# Reading a minibinder's interface with a PIN family protein

The starting design is a 72-residue minibinder that lays three helices against a mostly helical surface of its target, a putative PIN family toxin component of a toxin-antitoxin system from Pseudomonadota.

Target sequence: MKAERVVIDTNVLISALLQPSGRTAAVLEAIRDANGMLLFADETFDELATRLMRPKFDRYVEVATRQRFIADVAAVAAWVTITDTVRASRDPADDKFVEVAVNGAADCIVSGDGDLLDLDPFGDLRILAPRAFLEQLGFPPQSQSDRA

Starting binder sequence: MLTPIEEFFESAAERLEENIKKNADLETFKKSLKYLKATLKSAKETGAPEEYIETIEYYIELTEKGIKEAEQ

Backbone model:
Amino acid sequence: MKAERVVIDTNVLISALLQPSGRTAAVLEAIRDANGMLLFADETFDELATRLMRPKFDRYVEVATRQRFIADVAAVAAWVTITDTVRASRDPADDKFVEVAVNGAADCIVSGDGDLLDLDPFGDLRILAPRAFLEQLGFPPQSQSDRA
Amino acid sequence: MLTPIEEFFESAAERLEENIKKNADLETFKKSLKYLKATLKSAKETGAPEEYIETIEYYIELTEKGIKEAEQ
Repeated sequence: MKAERVVIDTNVLISALLQPSGRTAAVLEAIRDANGMLLFADETFDELATRLMRPKFDRYVEVATRQRFIADVAAVAAWVTITDTVRASRDPADDKFVEVAVNGAADCIVSGDGDLLDLDPFGDLRILAPRAFLEQLGFPPQSQSDRA
Repeated sequence: MLTPIEEFFESAAERLEENIKKNADLETFKKSLKYLKATLKSAKETGAPEEYIETIEYYIELTEKGIKEAEQ
């Protein structure tokens, strides 16, 4: 499996920020190590930015840190133009992630959402939970010190 | 000590410069600029640390350079 063009569910990204030592944060590290791109469209980015700025997160992560994260994503995102609509998930609110992935030729979607996970495989597109994604990439890589 | 997120974005400016070199299209840079400017406005209104403001302003500078180069 490649991790060159990846769509990440909003909740996975928020979890990575809230739990910086957690498995979802390791997803971002694995994508960085693969020189991968984060695929977004307006609807998925707007959901991230709007949800992350809700006051309920004030006691967990400073506003400025959340704003910096949003800016970082905006700076490096691979923006996808949505030309084809997709209706695949039991929850229509999740269809936007499949739309980005299909229109952007993503290698995979990383999500913990059962409605998205139930679609796997979606043609050549893989839809994987964070643990499965990391396992299929072999992340973290095995130490090189043991090799002859 | 950097978290995995901080490490992912530590080189965000370098990634943005690479996107400029790869001839990312003009509409891609315009979309990044739209969201960066909105985030900068929000950060200034909430009194974000100067370090963060300067980082966002730098991303905007690079993105505007990308737009200028794509229009040539």

The binder's first helix sets Ile5, Phe8 and Phe9 against a hydrophobic patch that includes target Leu17, Leu28, Phe69 and Val73. Its second helix runs from target Trp79 past Ala74 and Ala71 to Gln67, while the third rests on target Arg68, Ala71 and their neighbors. All complexes described here are computer models, and the binding outcomes drawn from them are predictions, not measurements.

Each step alters the working design, the best one so far, and is judged against it. Changes always refer to binder positions.

## The first helix and the loop beyond it

Q: Binder Ala24 sits in a loop and has no lasting contact with the target. What does p.Ala24Leu do?

A: The change is predicted to be neutral and is not kept. Leucine also fails to engage the target, so its extra hydrophobic surface probably has nothing to cover.

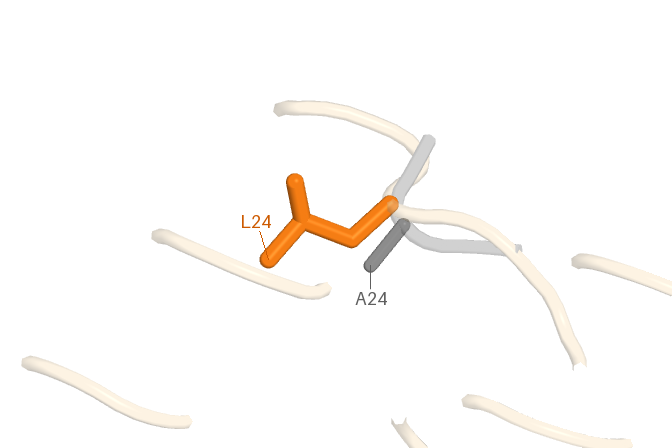
The site of p.Ala24Leu, with the old side chain gray and the new one orange; target residues, blue in close-ups, are too distant to appear here. These views use one predicted model apiece and draw its polar contacts as dashes; the text counts only contacts that most of the models share.

Q: Binder Ala12, in the first helix, just grazes target Val76. How does p.Ala12Ser fare?

A: Predicted binding is about the same, and alanine stays. Serine brushes target Asp72 and Val76, apparently without finding a firm partner for its hydroxyl.

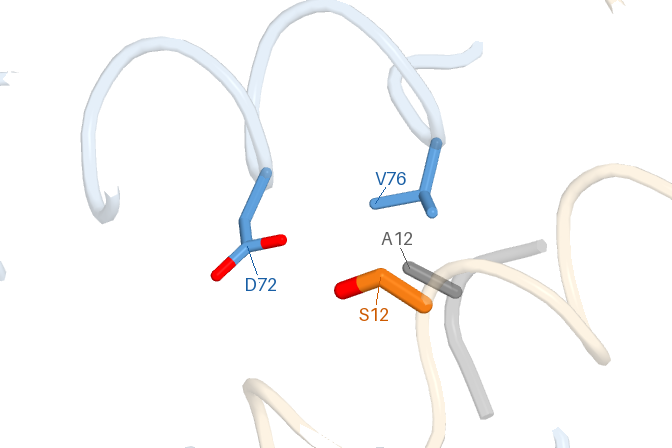
The change p.Ala12Ser beside target Asp72 and Val76.

Q: Binder Phe9 nestles against target Phe69, Asp72, Val73 and Val76. What follows when p.Phe9Tyr adds a hydroxyl to its ring?

A: Affinity is expected to change little, so phenylalanine remains. Tyrosine lies against target Arg68 and Asp72, polar neighbors that may suit its hydroxyl. Binder Ile5 loses target Leu28 and binder Phe8 loses target Arg32, while binder Thr28 settles onto target Trp79. These shifts may roughly cancel.

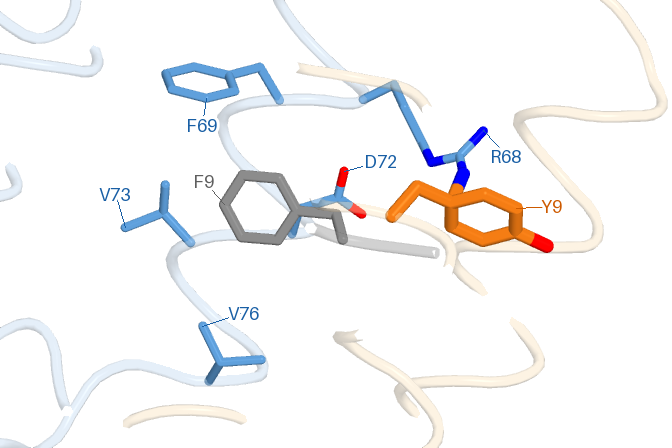
The change p.Phe9Tyr among target Arg68, Phe69, Asp72, Val73 and Val76.

## Along the target from Trp79 to Ala71

Q: In the binder's second helix, Thr28 skims target Trp79 and Leu26 makes no regular target contact; nor does Thr63 in its third helix. What comes of p.Leu26Ala + p.Thr28Asn + p.Thr63Ser?

A: This variant is predicted to bind better and becomes the working design. Asn28 leans on target Trp79 and hydrogen bonds to the backbone of target Ala77 and Trp79, while Ala26 and Ser63 stay off the interface. The new bonds are a tempting explanation, but this step alone cannot divide the credit among the changes.

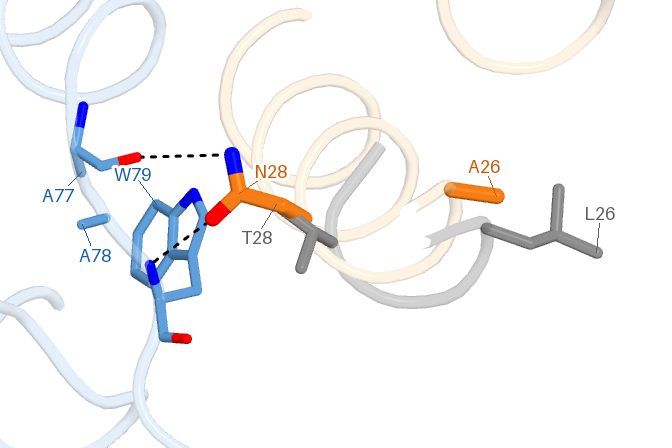
The changes p.Thr28Asn and p.Leu26Ala, shown with target Ala77, Ala78 and Trp79.

Q: Binder Leu36, midway along the second helix, covers target Ala71 and Ala74. What is the effect of p.Leu36Arg?

A: It is expected to reduce affinity sharply, and leucine is retained. The binder can no longer be placed on the target with confidence, so no new contacts can be described. Target alanines offer nothing to offset a charge, and burying a long, charged side chain against them is probably costly.

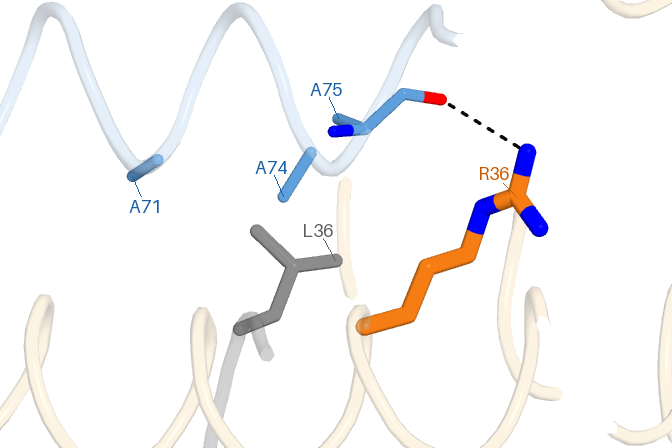
The change p.Leu36Arg, shown with target Ala71, Ala74 and Ala75.

## The edges near target Arg32 and Trp79

Q: Binder Arg15, in the first helix, lies against target Val76 and hydrogen bonds to the backbone of target Gly36. What happens with p.Arg15Ser?

A: The predicted effect is neutral, and the change is set aside. Serine loses the bond and only just reaches Val76, while binder Leu16 gains contact with target Ala75. That packing may compensate, or the arginine's bond may be worth little.

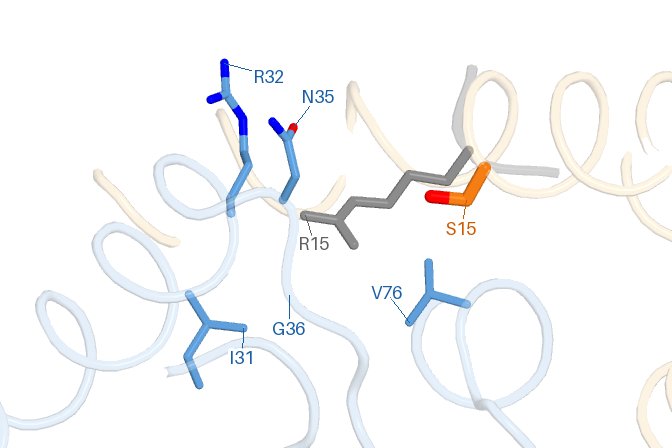
The change p.Arg15Ser near target Ile31, Arg32, Asn35, Gly36 and Val76.

Q: Binder Asn28 touches target Trp79 and bonds to the backbone there and at target Ala77. How does the reversion p.Asn28Thr compare, with binder Ala26 and Ser63 left in place?

A: It is predicted to bind about as well, and the working design keeps Asn28. Threonine gives up the backbone bonds and only skims Trp79, while binder Phe9 and Leu16 pick up target Val76 and Ala75, respectively. The asparagine's bonds therefore seem dispensable. The earlier gain may owe more to Ala26, Ser63 or both, although their contacts do not explain how.

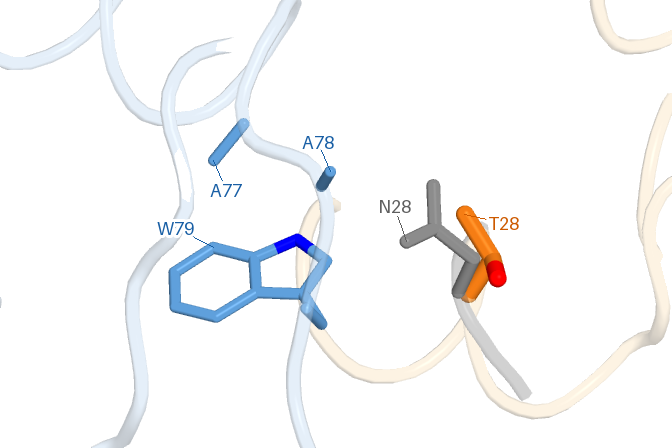
The change p.Asn28Thr beside target Ala77, Ala78 and Trp79.

Q: Binder Ser11 brushes target Arg32, and binder Ala12 meets target Asp72. In the second helix, binder Ser32 hydrogen bonds to target Trp79 and the backbone of target Ala74. What does p.Ser11Leu + p.Ala12Ile + p.Ser32Thr bring?

A: The combination is predicted to be neutral and is not adopted. Leu11 rests on target Arg32, Ile12 spans target Asp72 and Val76, and Thr32 keeps the serine's bonds while pressing against Ala74. However, binder Ile5 loses target Ala16 and binder Leu36 loses target Ala74, suggesting that the added bulk mostly redistributes packing.

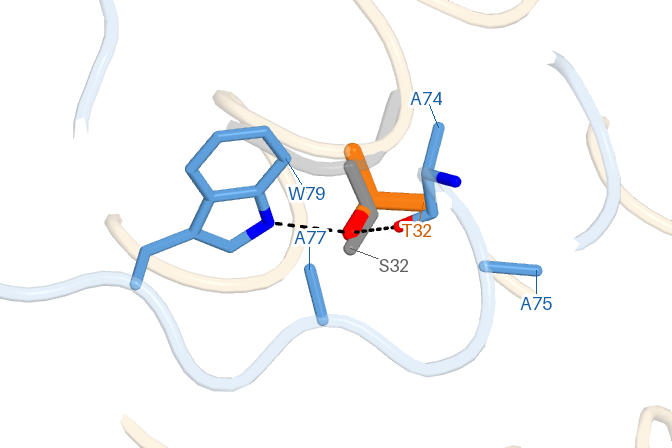
The change p.Ser32Thr with target Ala74, Ala75, Ala77 and Trp79.

Q: Binder Glu14 has no regular target partner, binder Arg15 reaches target Gly36 and Val76, and binder Thr39 sits over target Gln67 and Ala71. Where does p.Glu14Lys + p.Arg15Trp + p.Thr39Val lead?

A: Expected affinity stays level, so the working design stands. Lys14 remains free, Trp15 lies on target Arg32 and Val76, and Val39 adds target Ile70 to the threonine's contacts. The bond to Gly36 disappears, as does a salt bridge from binder Glu7 to target Arg32, perhaps offsetting the extra hydrophobic contact.

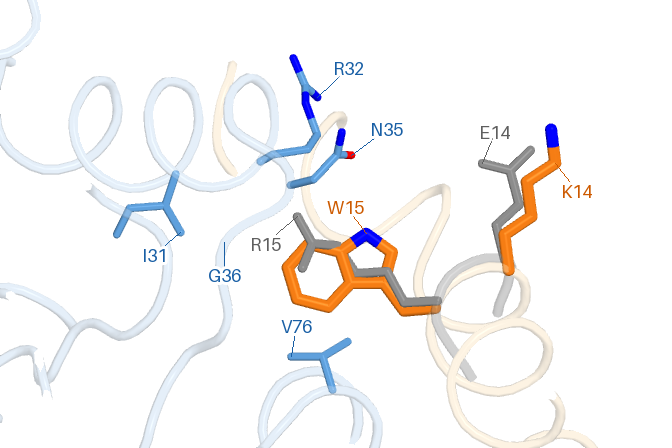
The changes p.Arg15Trp and p.Glu14Lys, shown with target Ile31, Arg32, Asn35, Gly36 and Val76.

Q: Binder Glu7 forms that salt bridge with target Arg32 from the first helix. What if p.Glu7Gln removes its charge?

A: The result is a comparable predicted binder, and glutamate stays. Glutamine makes only glancing contact with target Glu29 and Arg32, and binder Leu16 gains target Ala75. Salt bridges exposed to water often contribute little, which may be the case here.

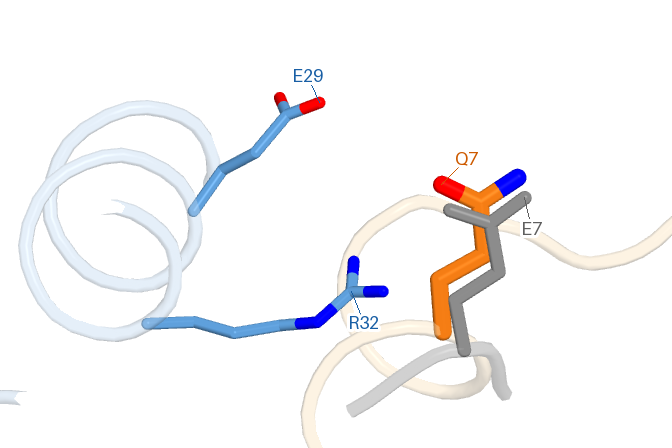
The change p.Glu7Gln next to target Glu29 and Arg32.

Q: Binder Asn28 bonds to the backbone of target Ala77 and Trp79, and binder Ser32 to target Trp79 and the Ala74 backbone. What results from p.Asn28Pro + p.Ser32Arg?

A: Together they are expected to enhance affinity, and both enter the working design. Pro28 hardly reaches Trp79. Binder Arg32 stretches along target Ala75 and Trp79 and bonds to the backbone of target Ala75 and Ala77. Contacts shift elsewhere too, with binder Phe8 gaining target Ile31. The benefit could come from the arginine's reach or from proline steadying the start of the second helix.

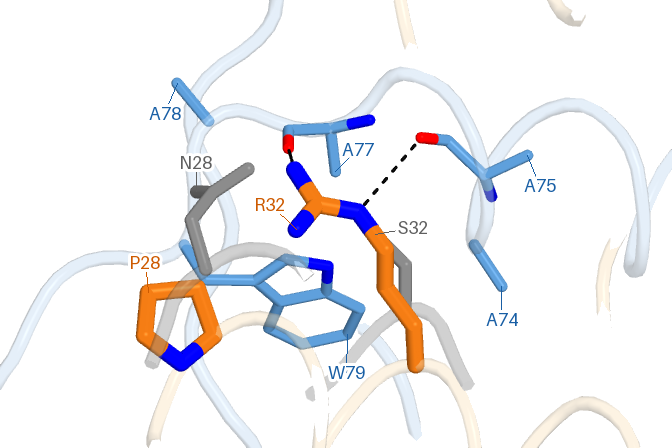
The changes p.Ser32Arg and p.Asn28Pro with target Ala74, Ala75, Ala77, Ala78 and Trp79.

## The second helix and the loop beyond it

Q: Binder Glu10 lightly touches target Arg32, while binder Ser42 hydrogen bonds to target Gln67 through both side chain and backbone. How does p.Glu10Lys + p.Ser42Asp turn out?

A: The pair is predicted to be strongly deleterious and is dropped. Lys10 has no lasting target contact, Asp42 retains only the backbone bond, and binder Pro4 and Ile5 lose target Ala25 and Leu28, respectively. A carboxylate may fit poorly where the small hydroxyl sat, and lysine may be repelled by target Arg32. Neither change is tested alone.

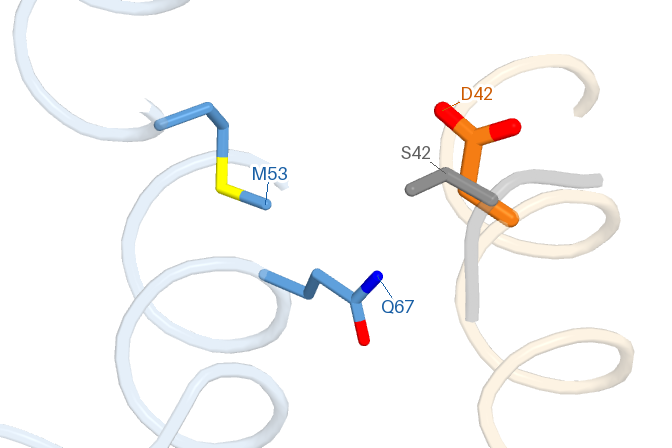
The change p.Ser42Asp near target Met53 and Gln67.

Q: Binder Arg32 contacts target Ala75 and Trp79 and bonds to the target backbone at Ala75 and Ala77. What does p.Arg32Ser do, with binder Pro28 still present?

A: It gives a better predicted binder, which becomes the working design. Serine recovers its bonds to target Trp79 and the Ala74 backbone, and binder Ser11 and Ala12 settle against target Arg32 and Val76, respectively. This design differs from the earlier Asn28 working design only by Pro28, so the credit for the paired gain appears to belong to proline. With so little target contact, it may act by favoring a suitable backbone shape.

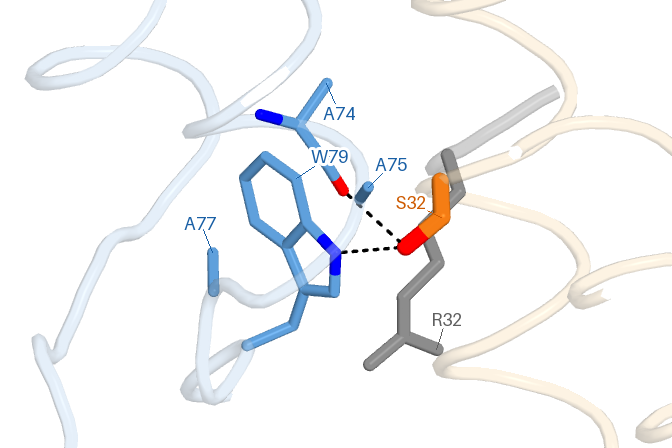
The change p.Arg32Ser beside target Ala74, Ala75, Ala77 and Trp79.

Q: Binder Pro49, in the loop before the third helix, rests on target Ala64. What is the outcome of p.Pro49Ser?

A: The variant is predicted to bind worse, so proline stays. Serine lets go of Ala64. Binder Tyr52 gains contact with target Gln67, but binder Thr39 loses its packing there and binder Ser42 its side-chain bond. Binder Leu36 also leaves target Ala71. A more flexible loop may unsettle the neighboring helix.

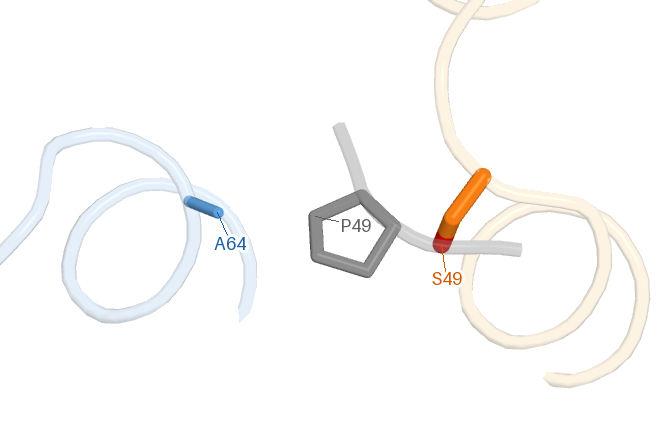
The change p.Pro49Ser next to target Ala64.

Q: Late in the second helix, binder Ala43 grazes target Gln67 and binder Thr46 hydrogen bonds to it. What follows from p.Ala43His + p.Thr46Ser?

A: This is a poorer predicted binder and is not carried forward. His43 lies against Gln67 and bonds to the backbone of target Arg68, but Ser46 scarcely reaches Gln67 and binder Thr39 loses its contact there. Histidine may crowd the site, or serine may hold its position less well than threonine; the step cannot separate these.

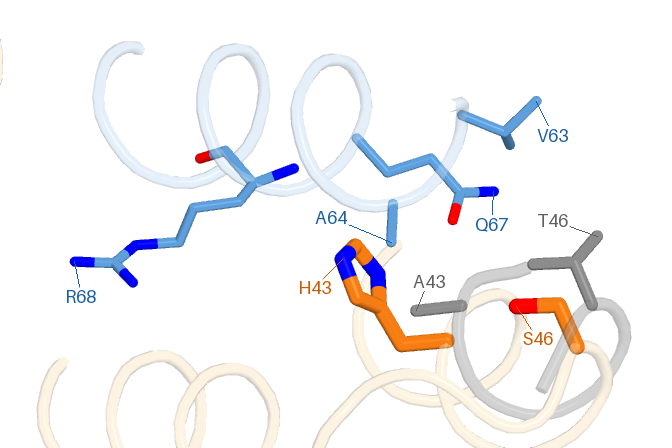
The changes p.Ala43His and p.Thr46Ser with target Val63, Ala64, Gln67 and Arg68.

## The flank of the first helix and the start of the second

Q: Binder Glu7 pairs with target Arg32, and binder Arg15 now touches target Asn35 and bonds to the Gly36 backbone. What happens when p.Glu7Gln + p.Arg15Ser removes both charges?

A: Even together, the changes are predicted to be neutral, and neither is kept. Gln7 rests against target Arg32, Ser15 has no regular partner, and binder Ile5 loses target Leu17. As with the single changes, these polar links appear to carry little of the interface.

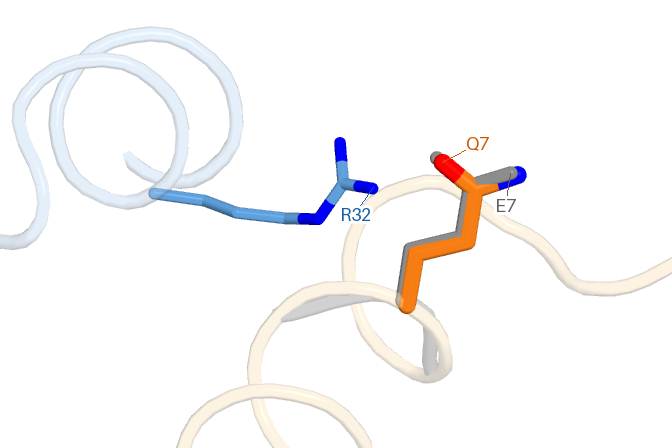
The change p.Glu7Gln beside target Arg32.

Q: Binder Ser11 lies against target Arg32, and binder Pro28 just brushes target Trp79. How does p.Ser11Thr + p.Pro28Ile fare?

A: The pair is expected to reduce affinity and is discarded. Ile28 makes fuller contact with Trp79, but Thr11 disengages from the target, and binder Ala12 and Leu36 lose target Val76 and Ala75, respectively. Loss of proline's backbone restraint would fit the earlier steps, though Thr11 may share responsibility.

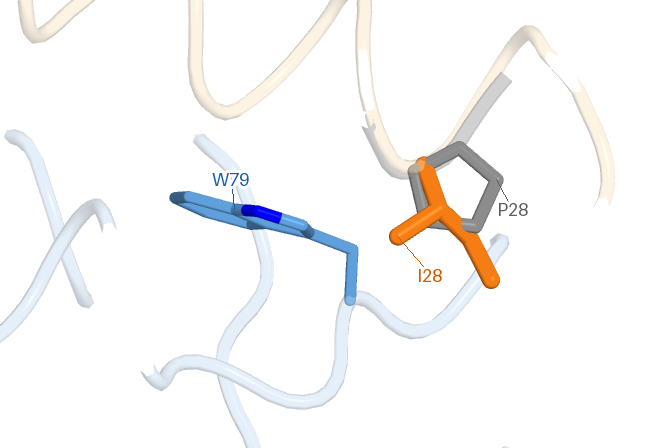
The change p.Pro28Ile beside target Trp79.

## The whole interface

The best design overall carries p.Leu26Ala + p.Thr28Pro + p.Thr63Ser. It is predicted to bind far better than the start, and its interface is modeled with confidence. None of the altered residues makes firm contact with the target, so the gain probably arises through the binder's own shape or rigidity.

Final binder sequence: MLTPIEEFFESAAERLEENIKKNADAEPFKKSLKYLKATLKSAKETGAPEEYIETIEYYIELSEKGIKEAEQ

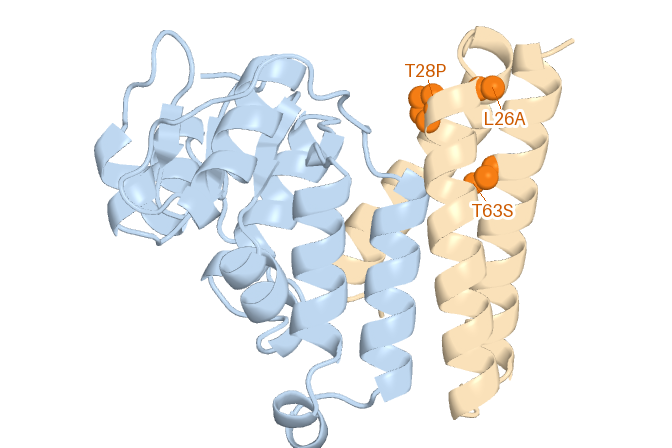
The final complex, with the target pale blue, the binder pale orange and the side chains that differ from the start as orange spheres.

The predictions favor a binder that covers the patch around target Leu28 and Phe69 with hydrophobic residues at positions 5, 8 and 9, with tyrosine tolerated at 9. They favor nonpolar Leu36 over target Ala71 and Ala74, a small hydroxyl side chain at binder position 32 beside target Trp79, and hydrogen bonds from binder Ser42 and Thr46 to target Gln67, with a small residue at binder position 43. Proline is preferred at binder positions 28 and 49. Binder Lys31 and Tyr35 near target Asp42 and Trp79, and binder Tyr52, Ile56 and Tyr59 along the target helix from Ala64 to Ala75, round out the modeled interface, although no step tests them.

The predictions disfavor arginine at binder position 36 and serine at 49, along with the combinations that disturb the bonds to target Gln67 or replace Pro28. Binder positions 7, 12, 15 and 24 tolerate the substitutions tried, but extra bulk or altered polarity there brings no predicted gain.